# Variants of an antibody Fv against a Capnocytophaga oxidoreductase domain-containing protein

The target is an NADP-dependent oxidoreductase domain-containing protein from Capnocytophaga.

Target sequence, possibly a single domain: MKTEKTKIPQHVAMSWCWENGITIYPIPLVPNGGSMKICVNNNGEETIGKDIYYNKTHKIYDKIKELYVTIYNKNNKL

Starting Fv, numbered sequentially along each chain: VH: QITLKESGPTLVKPTQTLTLTCTFSGFSSKKGGVHVSWIRQPPGKALEWLALILSDRSIWNNPSLKSRLTVTKDTSKNQVVLTMTNMDPVDTATYYCARVNPYFFLDYWGQGTLVTVSS VL: DIQMTQSPSSLSTSVGDRVTITCRASQGINDDLAWYQQKPGKAPKLLINEASFLQSGVASRFSGSGSGTDFTFTISSLQPEDVATYFCQQVSDFHWTFGQGTKLEIK

Computed backbone of the complex, before any changes:
Amino acid sequence: MKTEKTKIPQHVAMSWCWENGITIYPIPLVPNGGSMKICVNNNGEETIGKDIYYNKTHKIYDKIKELYVTIYNKNNKL
Amino acid sequence: QITLKESGPTLVKPTQTLTLTCTFSGFSSKKGGVHVSWIRQPPGKALEWLALILSDRSIWNNPSLKSRLTVTKDTSKNQVVLTMTNMDPVDTATYYCARVNPYFFLDYWGQGTLVTVSS
Amino acid sequence: DIQMTQSPSSLSTSVGDRVTITCRASQGINDDLAWYQQKPGKAPKLLINEASFLQSGVASRFSGSGSGTDFTFTISSLQPEDVATYFCQQVSDFHWTFGQGTKLEIK
Repeated sequence: MKTEKTKIPQHVAMSWCWENGITIYPIPLVPNGGSMKICVNNNGEETIGKDIYYNKTHKIYDKIKELYVTIYNKNNKL
Repeated sequence: QITLKESGPTLVKPTQTLTLTCTFSGFSSKKGGVHVSWIRQPPGKALEWLALILSDRSIWNNPSLKSRLTVTKDTSKNQVVLTMTNMDPVDTATYYCARVNPYFFLDYWGQGTLVTVSS
Repeated sequence: DIQMTQSPSSLSTSVGDRVTITCRASQGINDDLAWYQQKPGKAPKLLINEASFLQSGVASRFSGSGSGTDFTFTISSLQPEDVATYFCQQVSDFHWTFGQGTKLEIK
């Protein structure tokens, strides 16, 4: 069975990450500011990405979902 | 069991500062990041989002209210505190705290506390 | 800010009927929308994530669909315990907003 060719629904990856202590979310660069970066929290270890996103763009949400899927796939090779 | 509970005064005079505490259990602010939001609902009216505090203590506030709101987090007590200045009778509402899921929706809510602003 | 307009504002129908509630966003929000149920005197309960993803523990008669600006919430067969007010919420920007609500009653 070629499970690595089957795309995992984003909500499955997000739920798995959350149950395993991994969350990914946008943080504002200044309080209530219009620009933000992505933070990954892995069981208390926070890593902040370099890319800057702006408040009125959906690119940050798309990237967050992509990161959830990437992390899920990396930990769930079948 | 995941729970949240709001506590604080139920009656506040105009111009006073409101302080509400959200105490949560069944999930830890230290594991995997915990985000908490404050929401209010005036009697018979729509819900209004107030603020979001992220696991790193970064804050998103409702832009219409941001000068009046302060939110802090005490991870050792599993508590989030909302402070709202210069209360007015139009601020009379039930105040809720809620857990934020990975989609940024509110999957568990406290029972709410009614705050009345009156002379 | 992004305004969420629900219709109808109230609805009265019979047990077993199909219920449809709509929510319209004033601008595109992709699928960044949730549906909540609120019974009198109680806090809201999350039913639907991301327009269509059913929250764990929620009955399968509840469903959601749509993307962009137009969203639909459906109860396939109304049950007595479904009497409540239903709200949509958007989180597409960081000024989260709710619809005005739809009050559902059984006639």

All structures here are computed, so every contact and effect on binding is a prediction rather than a measurement.

## 1. VH Asn61Tyr

The starting Fv serves as the initial template. In its CDR-H2, VH Asn61 hydrogen-bonds through its backbone to target Asn32, a loop residue. The swap to tyrosine is predicted to be tolerated, with no clear gain, and the template is unchanged.

Tyr61 keeps the bond and also rests against target Asn32. A backbone interaction can survive a change of side chain, which probably explains the neutral result.

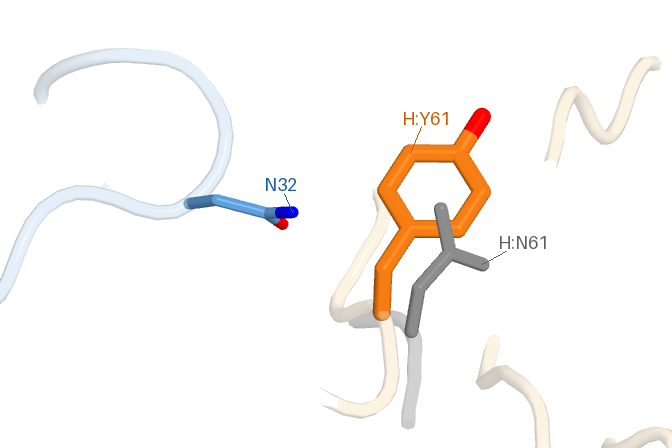
VH Asn61Tyr, with the old side chain in gray, the new one in orange and target Asn32 in blue. In every panel, a dashed line is a polar contact in that particular model; some don't hold up in repeat predictions, and the text doesn't count them.

## 2. VH Phe104Leu

VH Phe104 in CDR-H3 lies against target Tyr25 and Pro26 on a strand and Tyr61 on a helix. Leucine here is predicted to impair binding, so the template keeps phenylalanine.

Leu104 reaches only target Tyr61. The smaller side chain seems unable to span strand and helix, and a new salt bridge from VL Asp32 to target Lys65 does not make up the loss.

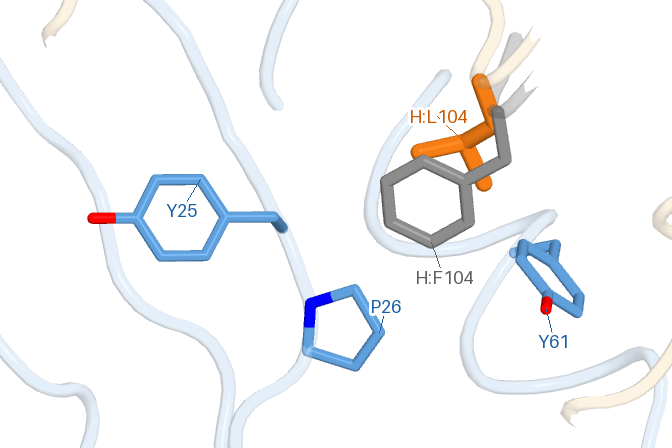
VH Phe104Leu with target Tyr25, Pro26 and Tyr61.

## 3. VH Gly32Arg, VH Asn61Ser and VL Asp93Gly

VH Gly32 in CDR-H1 and VH Asn61 make backbone hydrogen bonds to target Thr23 and Asn32, respectively, while VL Asp93 in CDR-L3 grazes target Asn55. By the model, the combined variant is far less likely to bind, and it is dropped.

No reliable bound arrangement emerges, so new contacts cannot be assigned. A bulky arginine may not fit where glycine approaches the target strand, but the trial isolates none of the swaps.

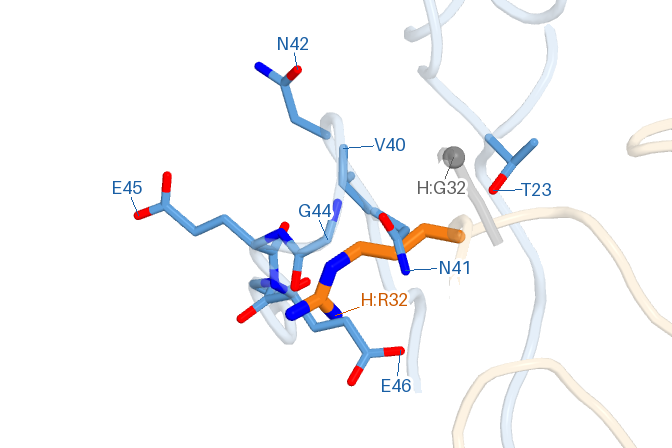
VH Gly32Arg laid onto the template's pose, with target Thr23 and the stretch from Val40 to Thr47.

## 4. VH Asp107Ser

VH Asp107 in CDR-H3 makes only marginal contact with Trp18 on a target helix. Replacing it with serine is predicted to be damaging, and aspartate stays.

Ser107 has no consistent target contact. Elsewhere, VH Leu54 loses target Ile27, while VH Tyr103 gains a hydrogen bond to the target His11 backbone and VL Asp32 pairs with target Lys65. These mixed changes do not explain the result; the aspartate may help shape its own loop.

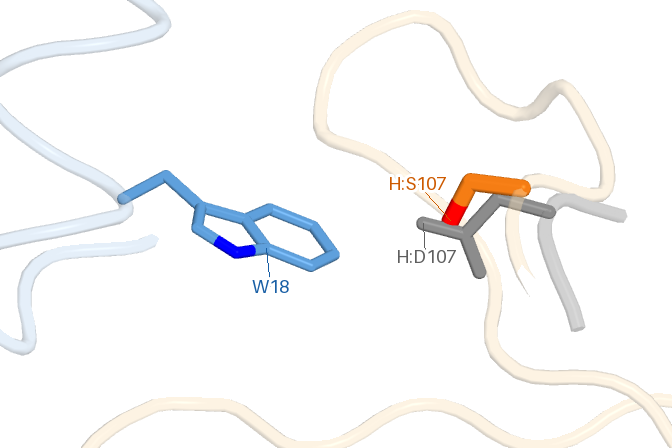
VH Asp107Ser with target Trp18.

## 5. VH Trp60Phe

VH Trp60 in CDR-H2 sits against target Pro28 and Met36, both strand residues. The model makes the phenylalanine variant less likely to bind, and it is not adopted.

Phe60 holds target Pro28 but loses Met36, and nearby VH Leu54 and Ser58 both lose target Ile27. The larger indole probably covers this nonpolar patch better and helps seat the rest of the loop.

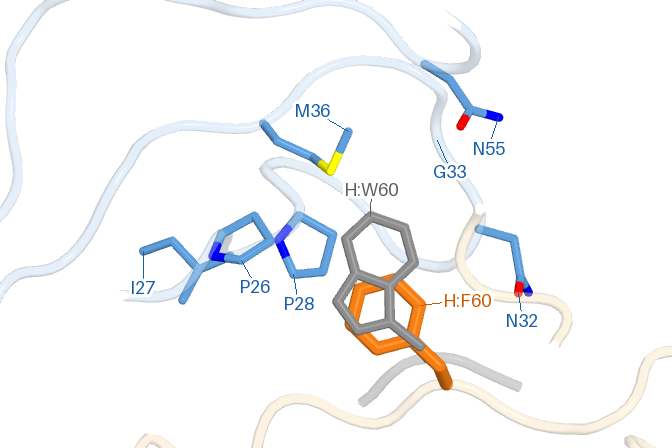
VH Trp60Phe among target residues including Ile27, Pro28 and Met36.

## 6. VL Asp32Arg

VL Asp32 in CDR-L1 lightly touches target His58, Tyr61 and Lys65. Reversing its charge is predicted to improve binding, and this variant becomes the template.

Arg32 lies against target Tyr61, although it also brings a positive charge near target Lys65. Arginine's long chain and flat guanidinium group suit aromatic neighbors, and that contact plausibly outweighs the repulsion.

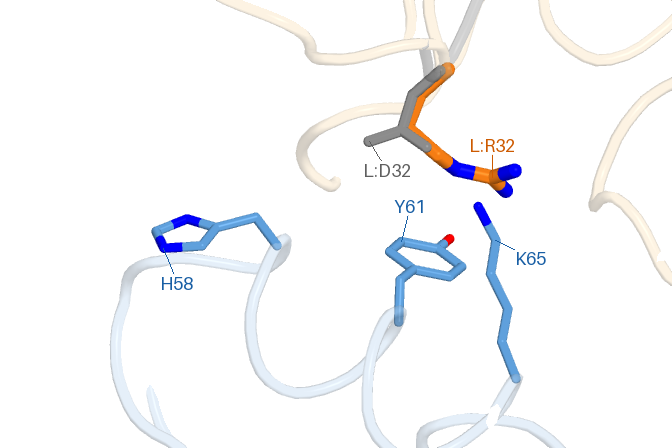
VL Asp32Arg with target His58, Tyr61 and Lys65.

## 7. VH Pro102Phe

In the new template, VH Pro102 of CDR-H3 rests on target Trp18. Phenylalanine leaves predicted binding about the same, so proline is retained.

Phe102 contacts target Met14, Ser15 and Trp18, but neighboring VH Asn101 loses its contact with Trp18. The gain and the loss may cancel.

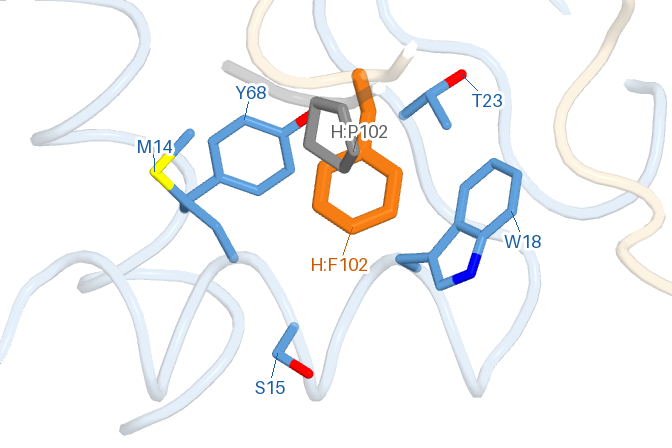
VH Pro102Phe with target residues including Met14, Ser15 and Trp18.

## 8. VL Asp93Glu

This swap lengthens VL Asp93, which now just brushes target Thr57. It is predicted to be tolerated without benefit and is not carried forward.

Glu93 forms a salt bridge with target Lys56. The attraction may be offset by the cost of desolvating and ordering flexible charged side chains.

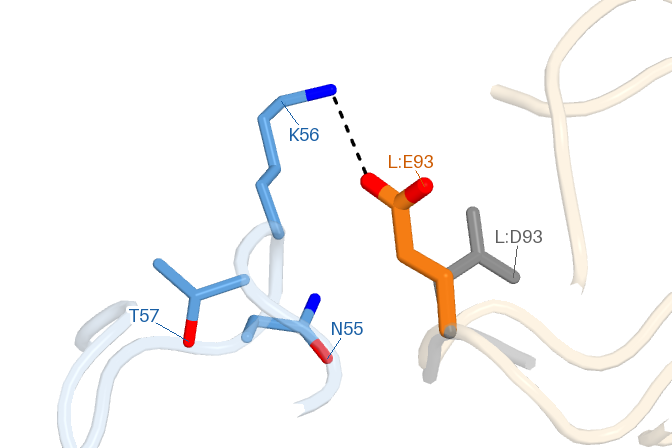
VL Asp93Glu with target Asn55, Lys56 and Thr57.

## 9. VH Asp56Pro, VL Phe53Trp and VL Ser92Arg

VH Asp56 in CDR-H2 and VL Ser92 in CDR-L3 hydrogen-bond through their backbones to target Glu46 and Thr57, respectively. VL Phe53 in CDR-L2 leans on target His11. Together the swaps are predicted to be advantageous, and all three enter the template.

The Fv shifts on the target. VL Trp53 contacts target Lys7 as well as His11, VL Arg92 skims target Thr57 and Tyr61, and VH Pro56 has no lasting partner. Along the target strand, VH Leu54 moves from Ile27 to Pro26 and VH Arg57 takes up Ile27. VH Ser55 trades hydrogen bonds to target Tyr25 and Asn41 for packing against Tyr25. The larger ring, the reseated CDR-H2 or the removal of an acid near target Glu46 could each help, but their effects cannot be separated.

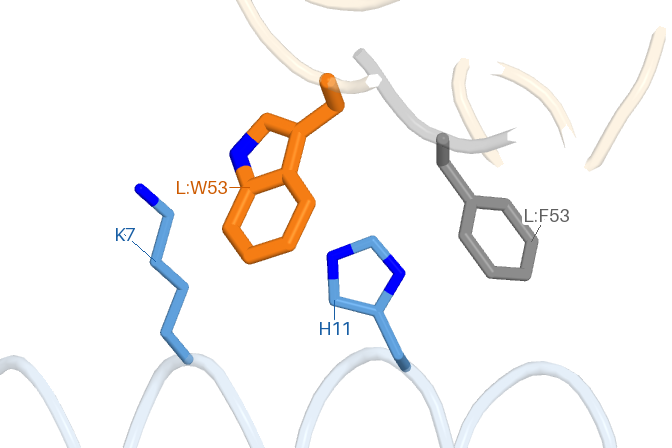
VL Phe53Trp with target Lys7 and His11.

## 10. VH Val100Ile

VH Val100 in CDR-H3 has only a glancing contact with target Trp18. With isoleucine, the Fv is more likely to bind, by the model, and the swap joins the template.

Ile100 touches target Trp18 just as lightly, so the contacts do not account for the gain. The extra carbon may improve packing within the Fv and steady the loop.

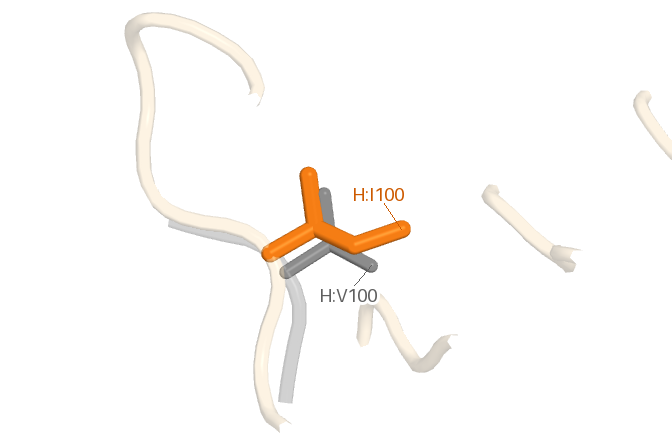
VH Val100Ile, with no target residue near enough to be drawn.

## 11. VH Pro56Arg

VH Pro56 makes no persistent contact with the target. Arginine in its place is predicted to be neutral, and the template keeps proline.

Arg56 finds no stable partner either. Since such different residues fare alike, proline's rigidity is probably not essential here.

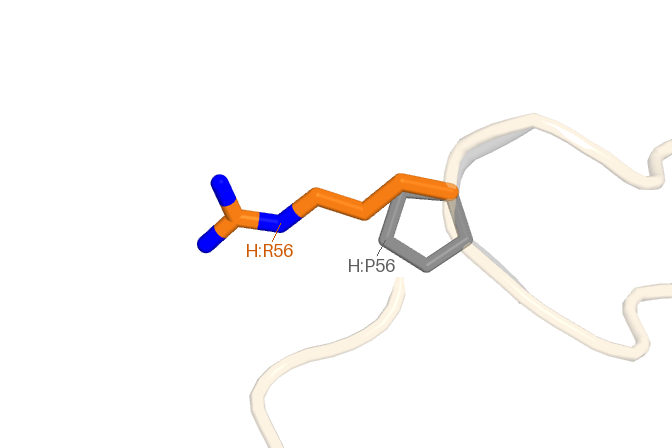
VH Pro56Arg, with no target residue within drawing range.

## 12. VH Ser58Arg

VH Ser58 in CDR-H2 hydrogen-bonds to the backbone of target Pro26. The swap is predicted to impair binding and is set aside.

Arg58 lies against target Tyr25, hydrogen-bonds to it and forms a salt bridge with target Glu46, but the Fv moves. VH Lys31 gains target Asn20, and VH Pro56 and Arg57 reach target Gly44. Meanwhile, VH His35 and Ser55 lose target Tyr25, and VH Leu54 loses Pro26. The long side chain appears to make its contacts at the expense of its neighbors' fit along the strand.

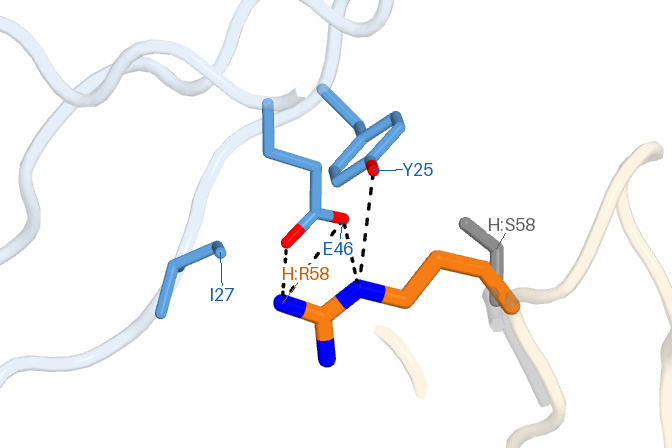
VH Ser58Arg with target Tyr25, Ile27 and Glu46, the template being laid onto the new pose.

## 13. VH Tyr103Arg, VL Asp31Phe and VL Arg92Asn

VH Tyr103 in CDR-H3 contacts target His11 and Met14 and hydrogen-bonds to the His11 backbone. VL Asp31 in CDR-L1 forms a salt bridge with target Lys2. VL Arg92 lies along target Lys56, bonds to that residue's backbone, and uses its own backbone to bond to target Tyr61. The combination is predicted to be tolerated but no better, and the template stands.

VH Arg103 keeps target Met14 while approaching the like-charged Lys65. VL Phe31 has no steady partner, and VL Asn92 keeps only the bond to target Tyr61. VH Pro102 gains target Tyr68. Either the lost interactions matter little or the changes compensate for one another.

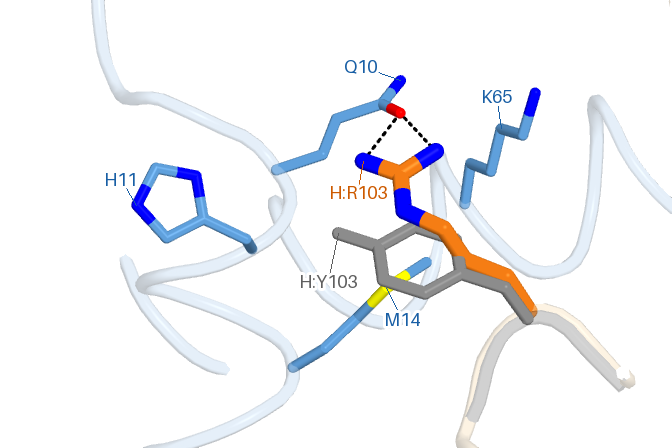
VH Tyr103Arg with target Gln10, His11, Met14 and Lys65.

## 14. VH Trp60Phe, VL Arg32Glu and VL Trp53Arg

VH Trp60 now covers target Pro26, Pro28, Asn32 and Met36 and hydrogen-bonds to the Gly33 backbone. VL Arg32 rests against target His58 and Tyr61, and VL Trp53 against target Lys2 and Glu4. These swaps together are predicted to be severely damaging, and none is kept.

VH Phe60 loses target Asn32 and the Gly33 bond. VL Glu32 retains target Tyr61 and pairs with Lys65, but sits near the acidic Asp62, while VL Glu50 loses its own bridge to Lys65. VL Arg53 contacts and hydrogen-bonds to target His11, and VL Arg92 exchanges its bond to target Lys56 for contact with His58 and a salt bridge to Asp62. Trial 5 suggests that Trp60Phe contributes to the decline. Competition between acids for Lys65 may add to it, though neither VL swap is tested alone.

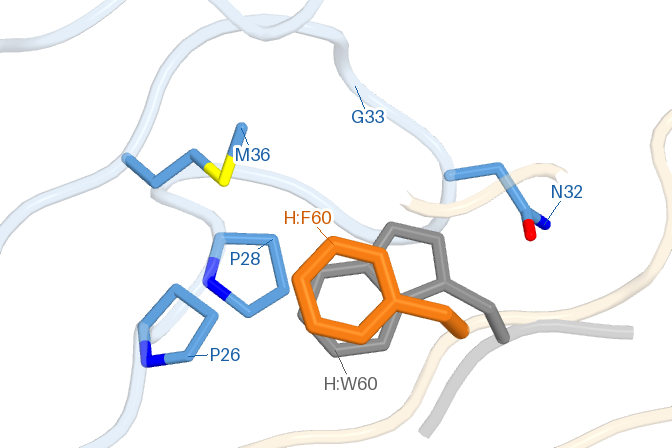
VH Trp60Phe with target Pro26, Pro28, Asn32, Gly33 and Met36.

## 15. VH Ser55Gln, VH Pro102Lys and VH Tyr103Phe

VH Ser55 in CDR-H2 touches target Tyr25, VH Pro102 contacts target Met14 and Trp18, and VH Tyr103 engages target His11 and Met14. By the model, the variant is about as likely to bind as the template, which is retained.

VH Gln55 only grazes target Tyr25, Asn41 and Glu46, and VH Lys102 runs along target Met14, Ser15 and Trp18. VH Phe103 preserves the ring contacts without the hydrogen bond. In addition, VH Phe104 gains target Tyr25 and VL Glu50 bonds to target His11. The tyrosine hydroxyl seems dispensable, at least in this combination.

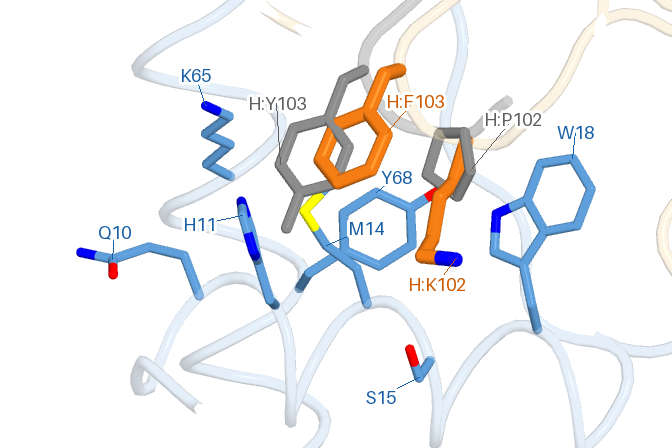
VH Tyr103Phe and Pro102Lys with target residues including His11, Met14, Ser15 and Trp18.

## The best design and what the predictions favor

The best design is the template established in trial 10. It carries VH Asp56Pro and Val100Ile with VL Asp32Arg, Phe53Trp and Ser92Arg. Its interface is modeled with confidence, and it is predicted to be far more likely to bind than the starting Fv.

Final sequence: VH: QITLKESGPTLVKPTQTLTLTCTFSGFSSKKGGVHVSWIRQPPGKALEWLALILSPRSIWNNPSLKSRLTVTKDTSKNQVVLTMTNMDPVDTATYYCARINPYFFLDYWGQGTLVTVSS VL: DIQMTQSPSSLSTSVGDRVTITCRASQGINDRLAWYQQKPGKAPKLLINEASWLQSGVASRFSGSGSGTDFTFTISSLQPEDVATYFCQQVRDFHWTFGQGTKLEIK

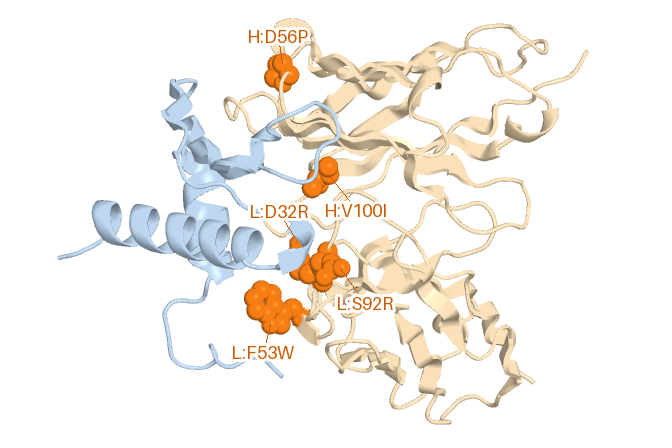
The whole final complex, with the target in pale blue, the Fv in pale orange and the side chains that differ from the start as orange spheres.

The predictions favor large aromatic residues on the target's nonpolar surface: tryptophan at VH 60 against Pro26, Pro28 and Met36, and phenylalanine at VH 104 between Pro26 and the helix bearing Tyr61 and Ile64. Close to the target strand they favor small residues, namely serine at VH 58 and, less certainly, glycine at VH 32. Isoleucine at VH 100 and aspartate at VH 107 are preferred despite little direct contact.

On VL, the model prefers arginine to aspartate at position 32, against target His58 and Tyr61, while VL Glu50 pairs with target Lys65. VL Trp53, VL Arg92 and VH Pro56 are supported only as a group. VH 56, 61 and 102 and VL 93 each tolerate a single swap, and VH 103 accepts changes in combination.

The changes to avoid, by these predictions, are shrinking the central aromatic residues and crowding the strand with long side chains. An added salt bridge is not enough to justify a swap, since no variant that gains one here is predicted to bind better.